The target is a STAS/SEC14 domain-containing protein from Polyangium.

Target sequence: MVLVNHPRANEAQTELFVKNLAQVLRSRGGKFALLCDYRGTKELTPKQRKTLADHLAQNIELYRRCAGCAFVADAAFPKGALTAIFWMATPPYPYRVFPDVESAERWALGSLG

Starting minibinder sequence: MSASEEEKLRLVRRLVELIRRANEERDPEERRRLRREAYRLAREISEKFGYNIIYHRGRRPPEVPIGRLRVSQ

Predicted structure:
């Protein structure tokens, strides 16, 4: 599954994103991997971090089907944002951050076996 | 529907078609090329129209939610 983050998403757009993501995850069965492209994202507000963490916690059973989550991030990405989100809600899946899409994709697909 | 909305839907329909073609492609090199093209278009749509893009690989039929709208083949 591929997720492309809008780098200038506001809080309402983040809420719509997690609503759509929850619907997509509920509509599909079986194991999956995530490729999350956060390149260009310079900031996630505390409310956006909480929205993402709440989504994970509220959908933890759906995420147990996740074999791995690869994030693509550039140097501007607020690396502490993932730490803060995952401190609020522990992911049931392994995750890793990559500087490029191809490395992230290889790792994510490898997680599926 | 505005001209901007028409352009958005046209680009999203093109993205859905690229995903479908990639999912049906048997040649690994051509499948990889189509997937890279789909990914590039997804970033273009996201940056231009301000949406987070979500899509599955290998699912039929492909569906891409845009805001409250769902675009599929």
């Amino acid at each position: 599954m591929v997720l492309v983050n809008h780098p200038r998403a506001n809080e309402a757009q983040t809420e719509l994103f997690v609503k759509n993501l929850a619907q997509v995850l509920r509509s599909r069965g079986g194991k999956f991997a995530l490729l999350c492209d956060y390149r260009g994202t310079k900031e996630l507000t505390p409310k956006q971090r909480k929205t993402l963490a709440d989504h994970l916690a509220q959908n933890i059973e759906l995420y147990r089907r996740c074999a791995g989550c690869a994030f693509v991030a550039d140097a501007a990405f607020p690396k502490g944002a993932l730490t803060a989100i995952f401190w609020m809600a522990t992911p049931p899946y392994p995750y890793r951050v990559f500087p490029d899409v191809e490395s992230a994709e290889r790792w994510a697909l490898g997680s599926l076996g | 529907m505005s001209a901007s909305e028409e352009e958005k839907l046209r680009l999203v329909r093109r993205l859905v078609e690229l995903i479908r073609r990639a999912n049906e492609e048997r040649d690994p090199e051509e499948r990889r090329r189509l997937r890279r093209e789909a990914y590039r278009l997804a970033r273009e749509i996201s940056e231009k129209f301000g949406y987070n893009i979500i899509y599955h690989r290998g699912r039929r039929p492909p569906e891409v939610p845009i805001g409250r709208l769902r675009v599929s083949q």

All structures here are predicted, and every effect on binding is judged from those computed complexes rather than measured.

What does H56L, in a loop of the binder, do in the first trial? The variant is predicted to bind worse than the starting design, which stays as the reference, the best design so far. Leucine replaces a polar, hydrogen-bonding ring with plain hydrocarbon. Neither design is placed reliably on the target, so no particular contact can be blamed.

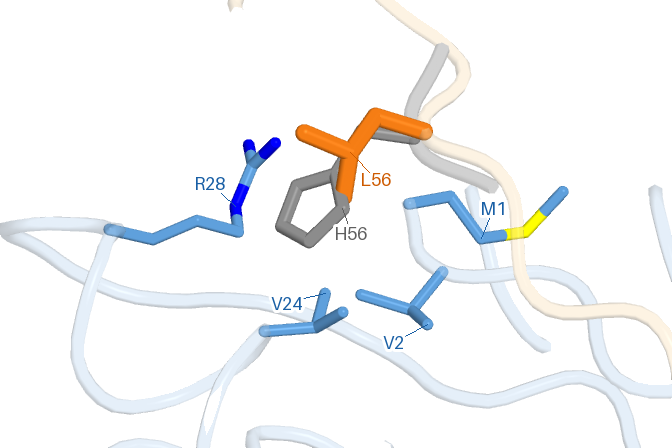
H56L with target M1, V2, V24 and R28, showing the old side chain in gray, the new one in orange and target residues in blue. The close-ups each come from a single predicted structure, whose polar contacts are dashed; the description keeps to bonds found in a majority of the models.

How does I53Y fare in the binder's first strand? Predicted binding is worse. Both residues suit a strand, though tyrosine is longer and ends in a polar hydroxyl. With the binder's position uncertain before and after, it is unclear what that ring would meet.

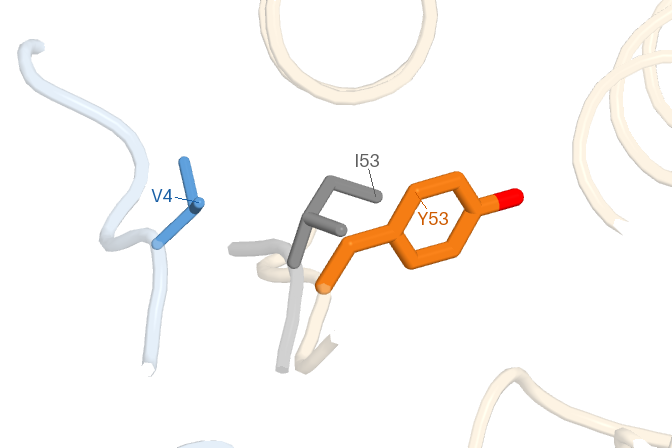
I53Y beside target V4.

What follows from E47D in the binder's second helix? The design is predicted to bind about as well as the reference, and the swap is not kept. Aspartate holds the same negative charge on a side chain one carbon shorter, and the complex remains poorly defined.

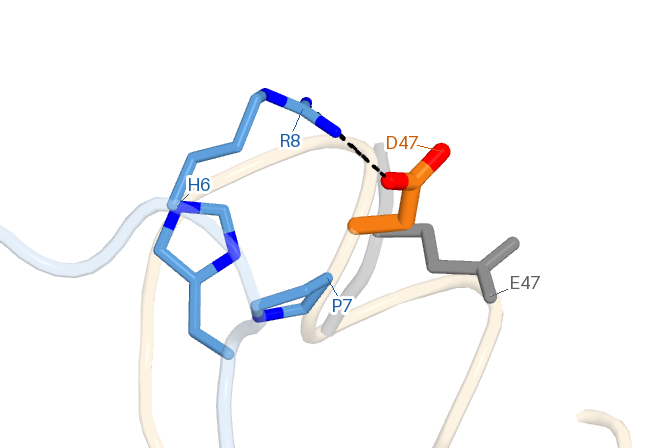
E47D with target H6, P7 and R8.

What happens with the paired loop swaps N52L+R59N? Together they are predicted to make binding worse. One replaces a polar amide with a hydrophobic group, and the other removes a positive charge. There are no dependable contacts to consult, and this trial cannot separate the two effects.

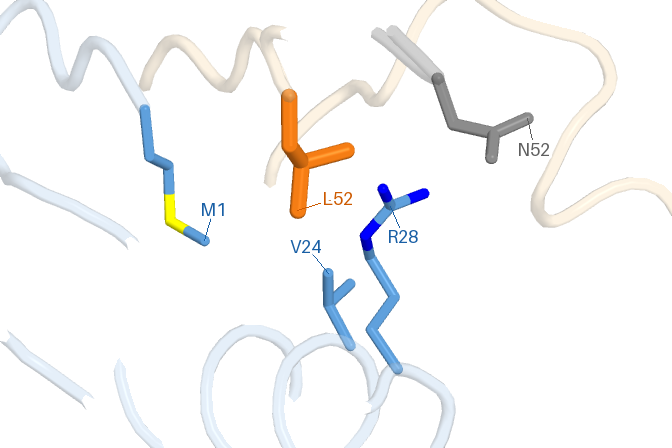
N52L with target M1, V24 and R28, the old binder laid onto the new pose.

How does the binder's third strand take R70Y? The result is predicted to bind worse. A flexible, charged side chain becomes a neutral aromatic one, but neither version docks convincingly, which leaves the cause open.

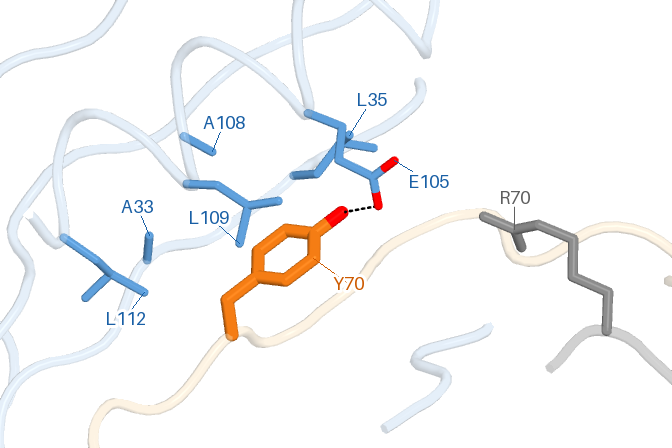
R70Y with target A33, L35, E105, A108, L109 and L112, the old binder overlaid on the new pose.

What is the effect of S46D in the second helix? Binding is again predicted to be worse. A small hydroxyl gives way to a carboxylate, which is costly to bury without a partner. The models are too uncertain to show whether that cost applies here.

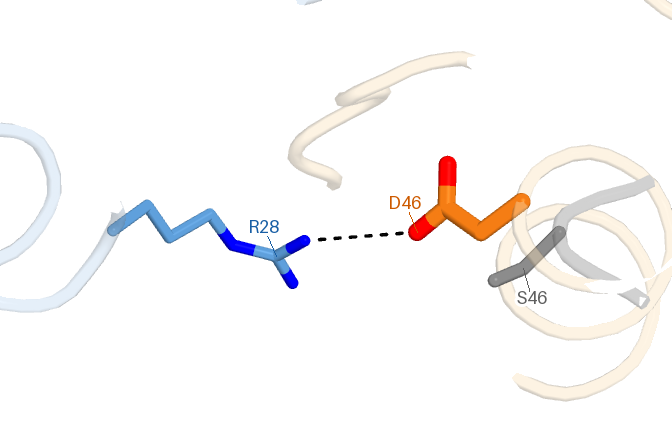
S46D and target R28, with the old binder superposed on the new pose.

What does the loop swap R59T do? This variant is predicted to bind worse than the reference. Both trials that remove binder R59 lose ground, which may mean its reach or charge is useful, although neither offers a trustworthy interface to confirm it.

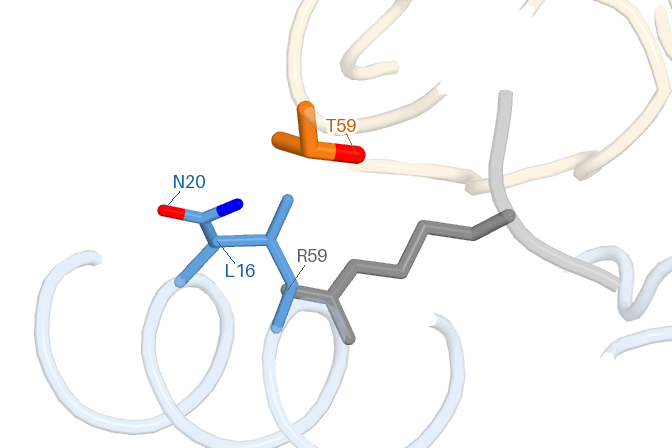
R59T with target L16 and N20, the old binder laid onto the new pose.

How does Y55W fare in the first strand? The prediction is for worse binding. Tryptophan keeps the position aromatic while enlarging the ring system and dropping the hydroxyl. The binder still has no settled place on the target.

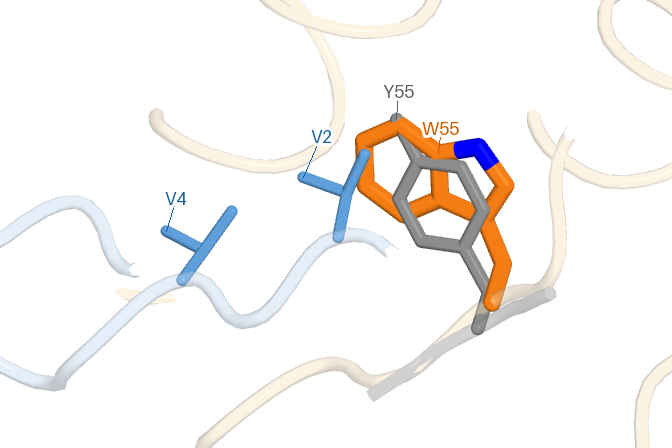
Y55W beside target V2 and V4.

What comes of E63S in the binder's second strand? It is predicted to bind worse. Serine shortens the side chain and removes a negative charge from an arginine-rich part of the binder, but no reliable contact ties either change to the result.

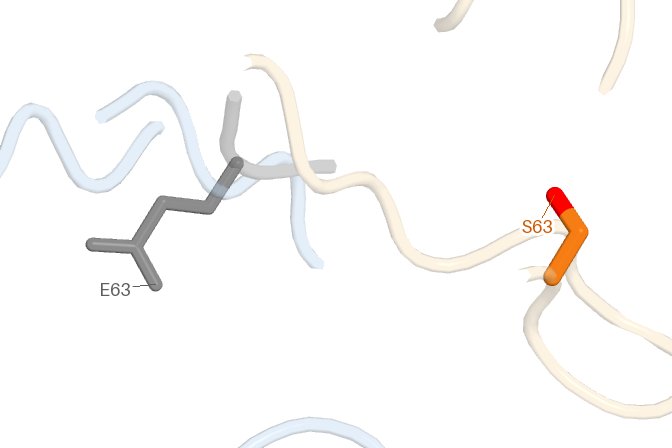
E63S with the old binder overlaid on the new pose and no target residue near enough to draw.

Back in the first strand, what does Y55F do? Predicted binding worsens. Only the hydroxyl is removed, so tyrosine is preferred here over both of the other aromatics tried. The uncertain docking does not reveal why.

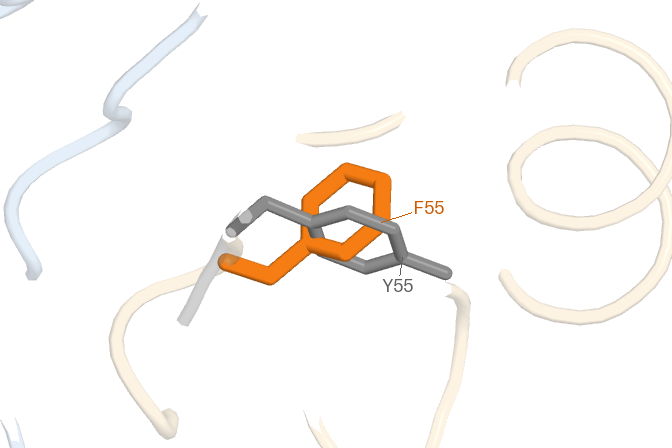
Y55F with the old binder superposed on the new pose and no target residue within drawing range.

What about I54A, its neighbor in the strand? The alanine version is predicted to bind worse. Trimming isoleucine to a methyl group gives up hydrophobic surface and a strong preference for strands. Either could matter, but without a well-defined complex both are conjecture.

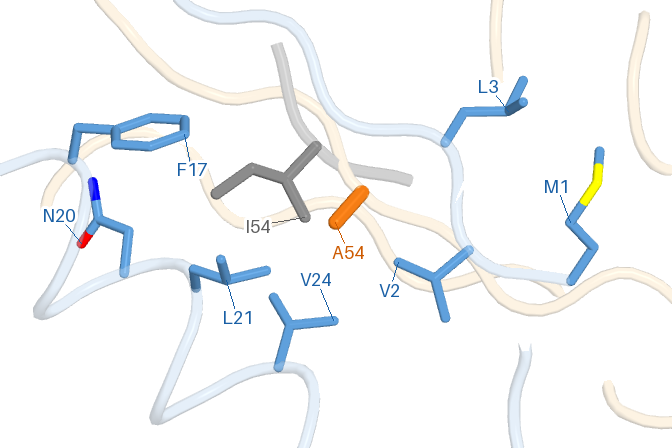
I54A among target M1, V2, L3, F17, N20, L21 and V24.

How does the loop before that strand respond to N52K? This design is predicted to bind worse, leaving the starting sequence as the reference. Lysine puts a long, charged side chain in place of a short amide. Leucine here was also part of a losing trial, so asparagine may be preferred, though no secure contacts explain it.

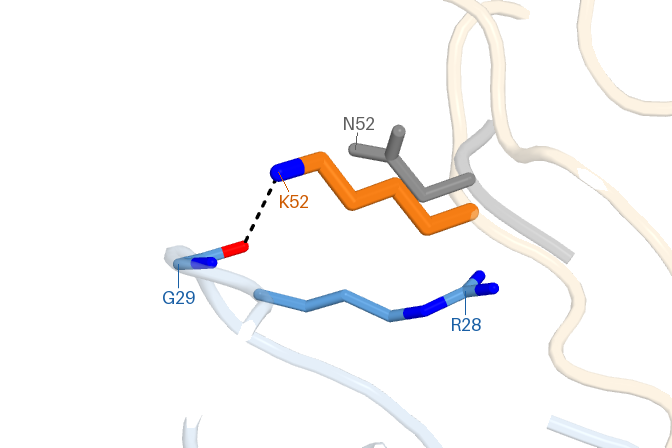
N52K with target R28 and G29, the old binder laid onto the new pose.

What does P65V do in the second strand? The variant is predicted to bind far better and becomes the reference. The binder now takes a well-defined position, with its V65 resting against N20 in a target helix.

Proline restricts the backbone and lacks the amide hydrogen used in strand pairing, whereas valine favors an extended chain. A plausible reading is that the swap lets the binder's strands form a more regular docking surface, which could matter more than the contact with target N20 itself.

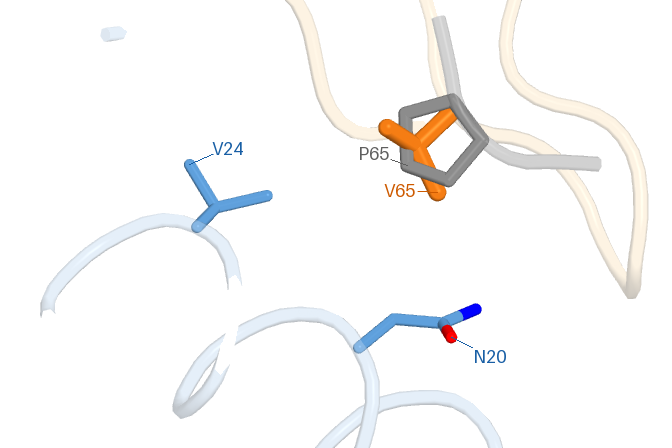
P65V beside target N20 and V24.

With V65 in place, how does the loop swap H56D fare? It is predicted to bind better and is carried forward. Binder H56 lies against target M1, V24 and R28 and hydrogen bonds to R28. D56 gives up V24, stays against M1 and R28, and forms a salt bridge with that arginine.

Elsewhere, binder Y51 loses contact with target Q13, and binder R57 with target V2. The charge pair probably outweighs these losses. Leucine, tried here earlier, can make neither polar interaction, which fits this reading, although that trial used a different reference.

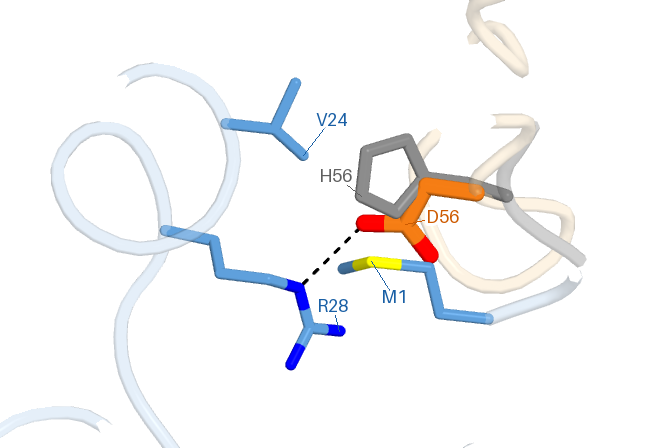
H56D with target M1, V24 and R28.

What happens with Y39V+R57Y, in the second helix and the loop after the first strand? Predicted binding is better, and both swaps join the reference. Binder Y39 spreads across target V2, L35, D37 and V101, while the smaller V39 touches only V101. Binder R57 has a salt bridge to target E105, whereas Y57 lies against the hydrophobic target V2.

The helix also gains contacts, with binder R35 meeting target E105 and binder R36 meeting target E102. Perhaps the smaller residue lets the helix settle toward these glutamates while the new tyrosine takes over at V2. Neither swap is tested alone, so the credit belongs to the pair.

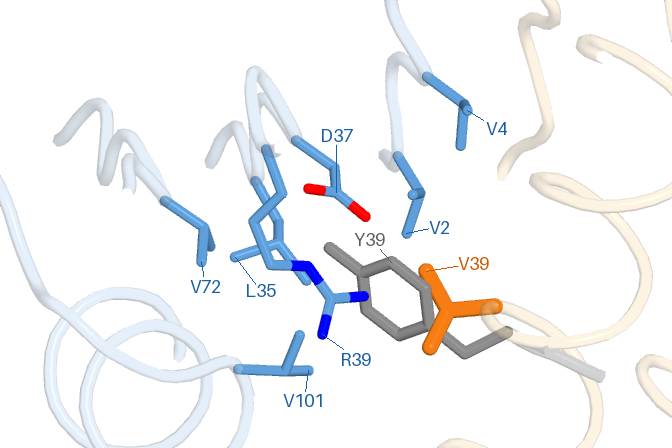
Y39V with target V2, V4, L35, D37, R39, V72 and V101.

What does R43L+G58R do in the same helix and loop? The design is predicted to bind far worse, and the reference stands. Binder R43 lies against target V4, D37 and R39, forming a salt bridge with D37 and a hydrogen bond to the backbone of R39. L43 still touches V4 and R39 and removes the close approach of two positive charges, but it loses both polar links.

Binder G58 only grazes target R28, and R58 makes similarly marginal contact with target K31 and L112. New contacts from binder V39 to target D37 and binder A42 to target V4, plus a hydrogen bond from binder S46 to the backbone of target H6, do not compensate. Losing the polar links of R43 is a likely cause, but replacing a flexible glycine could also strain the loop, and the trial does not distinguish the two.

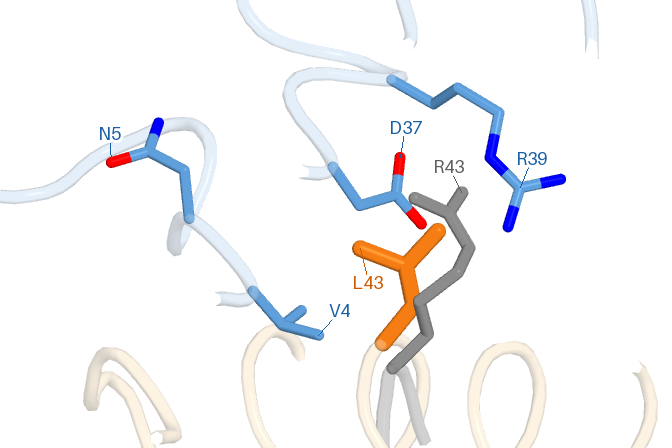
R43L with target V4, N5, D37 and R39.

How does V65T fare in the second strand? Predicted binding is essentially unchanged, so valine stays. Threonine has a similar branched shape and rests against target N20 just as valine does, while a hydrogen bond from binder N52 to target N5 disappears. This suggests that shape and strand preference matter more at position 65 than a purely hydrophobic surface.

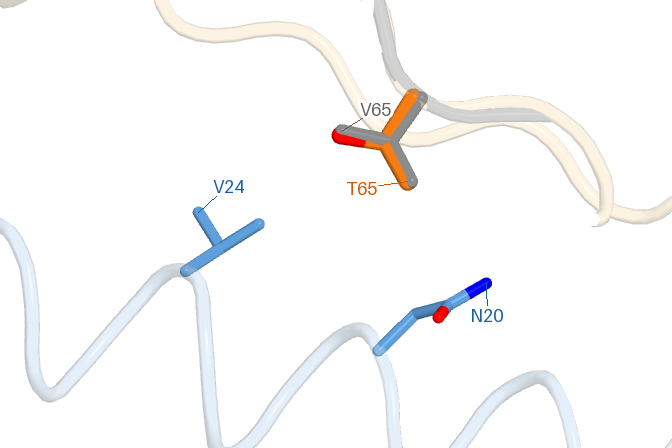
V65T beside target N20 and V24.

The best design overall carries Y39V+H56D+R57Y+P65V. It has a confidently modelled interface and is predicted to bind far better than the start.

Final sequence: MSASEEEKLRLVRRLVELIRRANEERDPEERRRLRREAVRLAREISEKFGYNIIYDYGRRPPEVVIGRLRVSQ

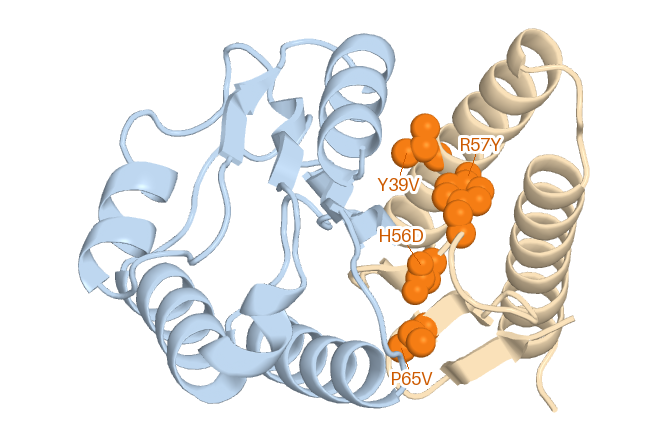
The whole final complex, with the target in pale blue, the binder in pale orange and the side chains that differ from the start as orange spheres.

For this target, the predictions favor a binder that pairs a strand with the target's N-terminal strand. Binder I53 and Y55 make backbone hydrogen bonds with target V4 and V2, respectively. Between them, I54 supplies a branched hydrophobic side chain to the patch formed by target M1, L3, F17, N20, L21 and V24. Binder Y55 and Y57 cover target V2, and a strand-friendly valine or threonine at binder position 65 meets target N20.

Around this core, the models favor complementary charges: binder D56 with target R28, binder R43 with target D37, and binder R36 with target E102. A compact valine at binder position 39 suits target V101, at least in combination with Y57. Polar side chains complete the edges, with binder N52 hydrogen bonding to target N5 and the H6 backbone, and binder R59 to target S27.

The predictions argue most strongly against proline at binder position 65 and against R43L+G58R. More tentatively, since those trials lack a reliable complex, they also disfavor shrinking binder I54, replacing I53 with tyrosine, exchanging Y55 for phenylalanine or tryptophan, and giving up N52 or R59.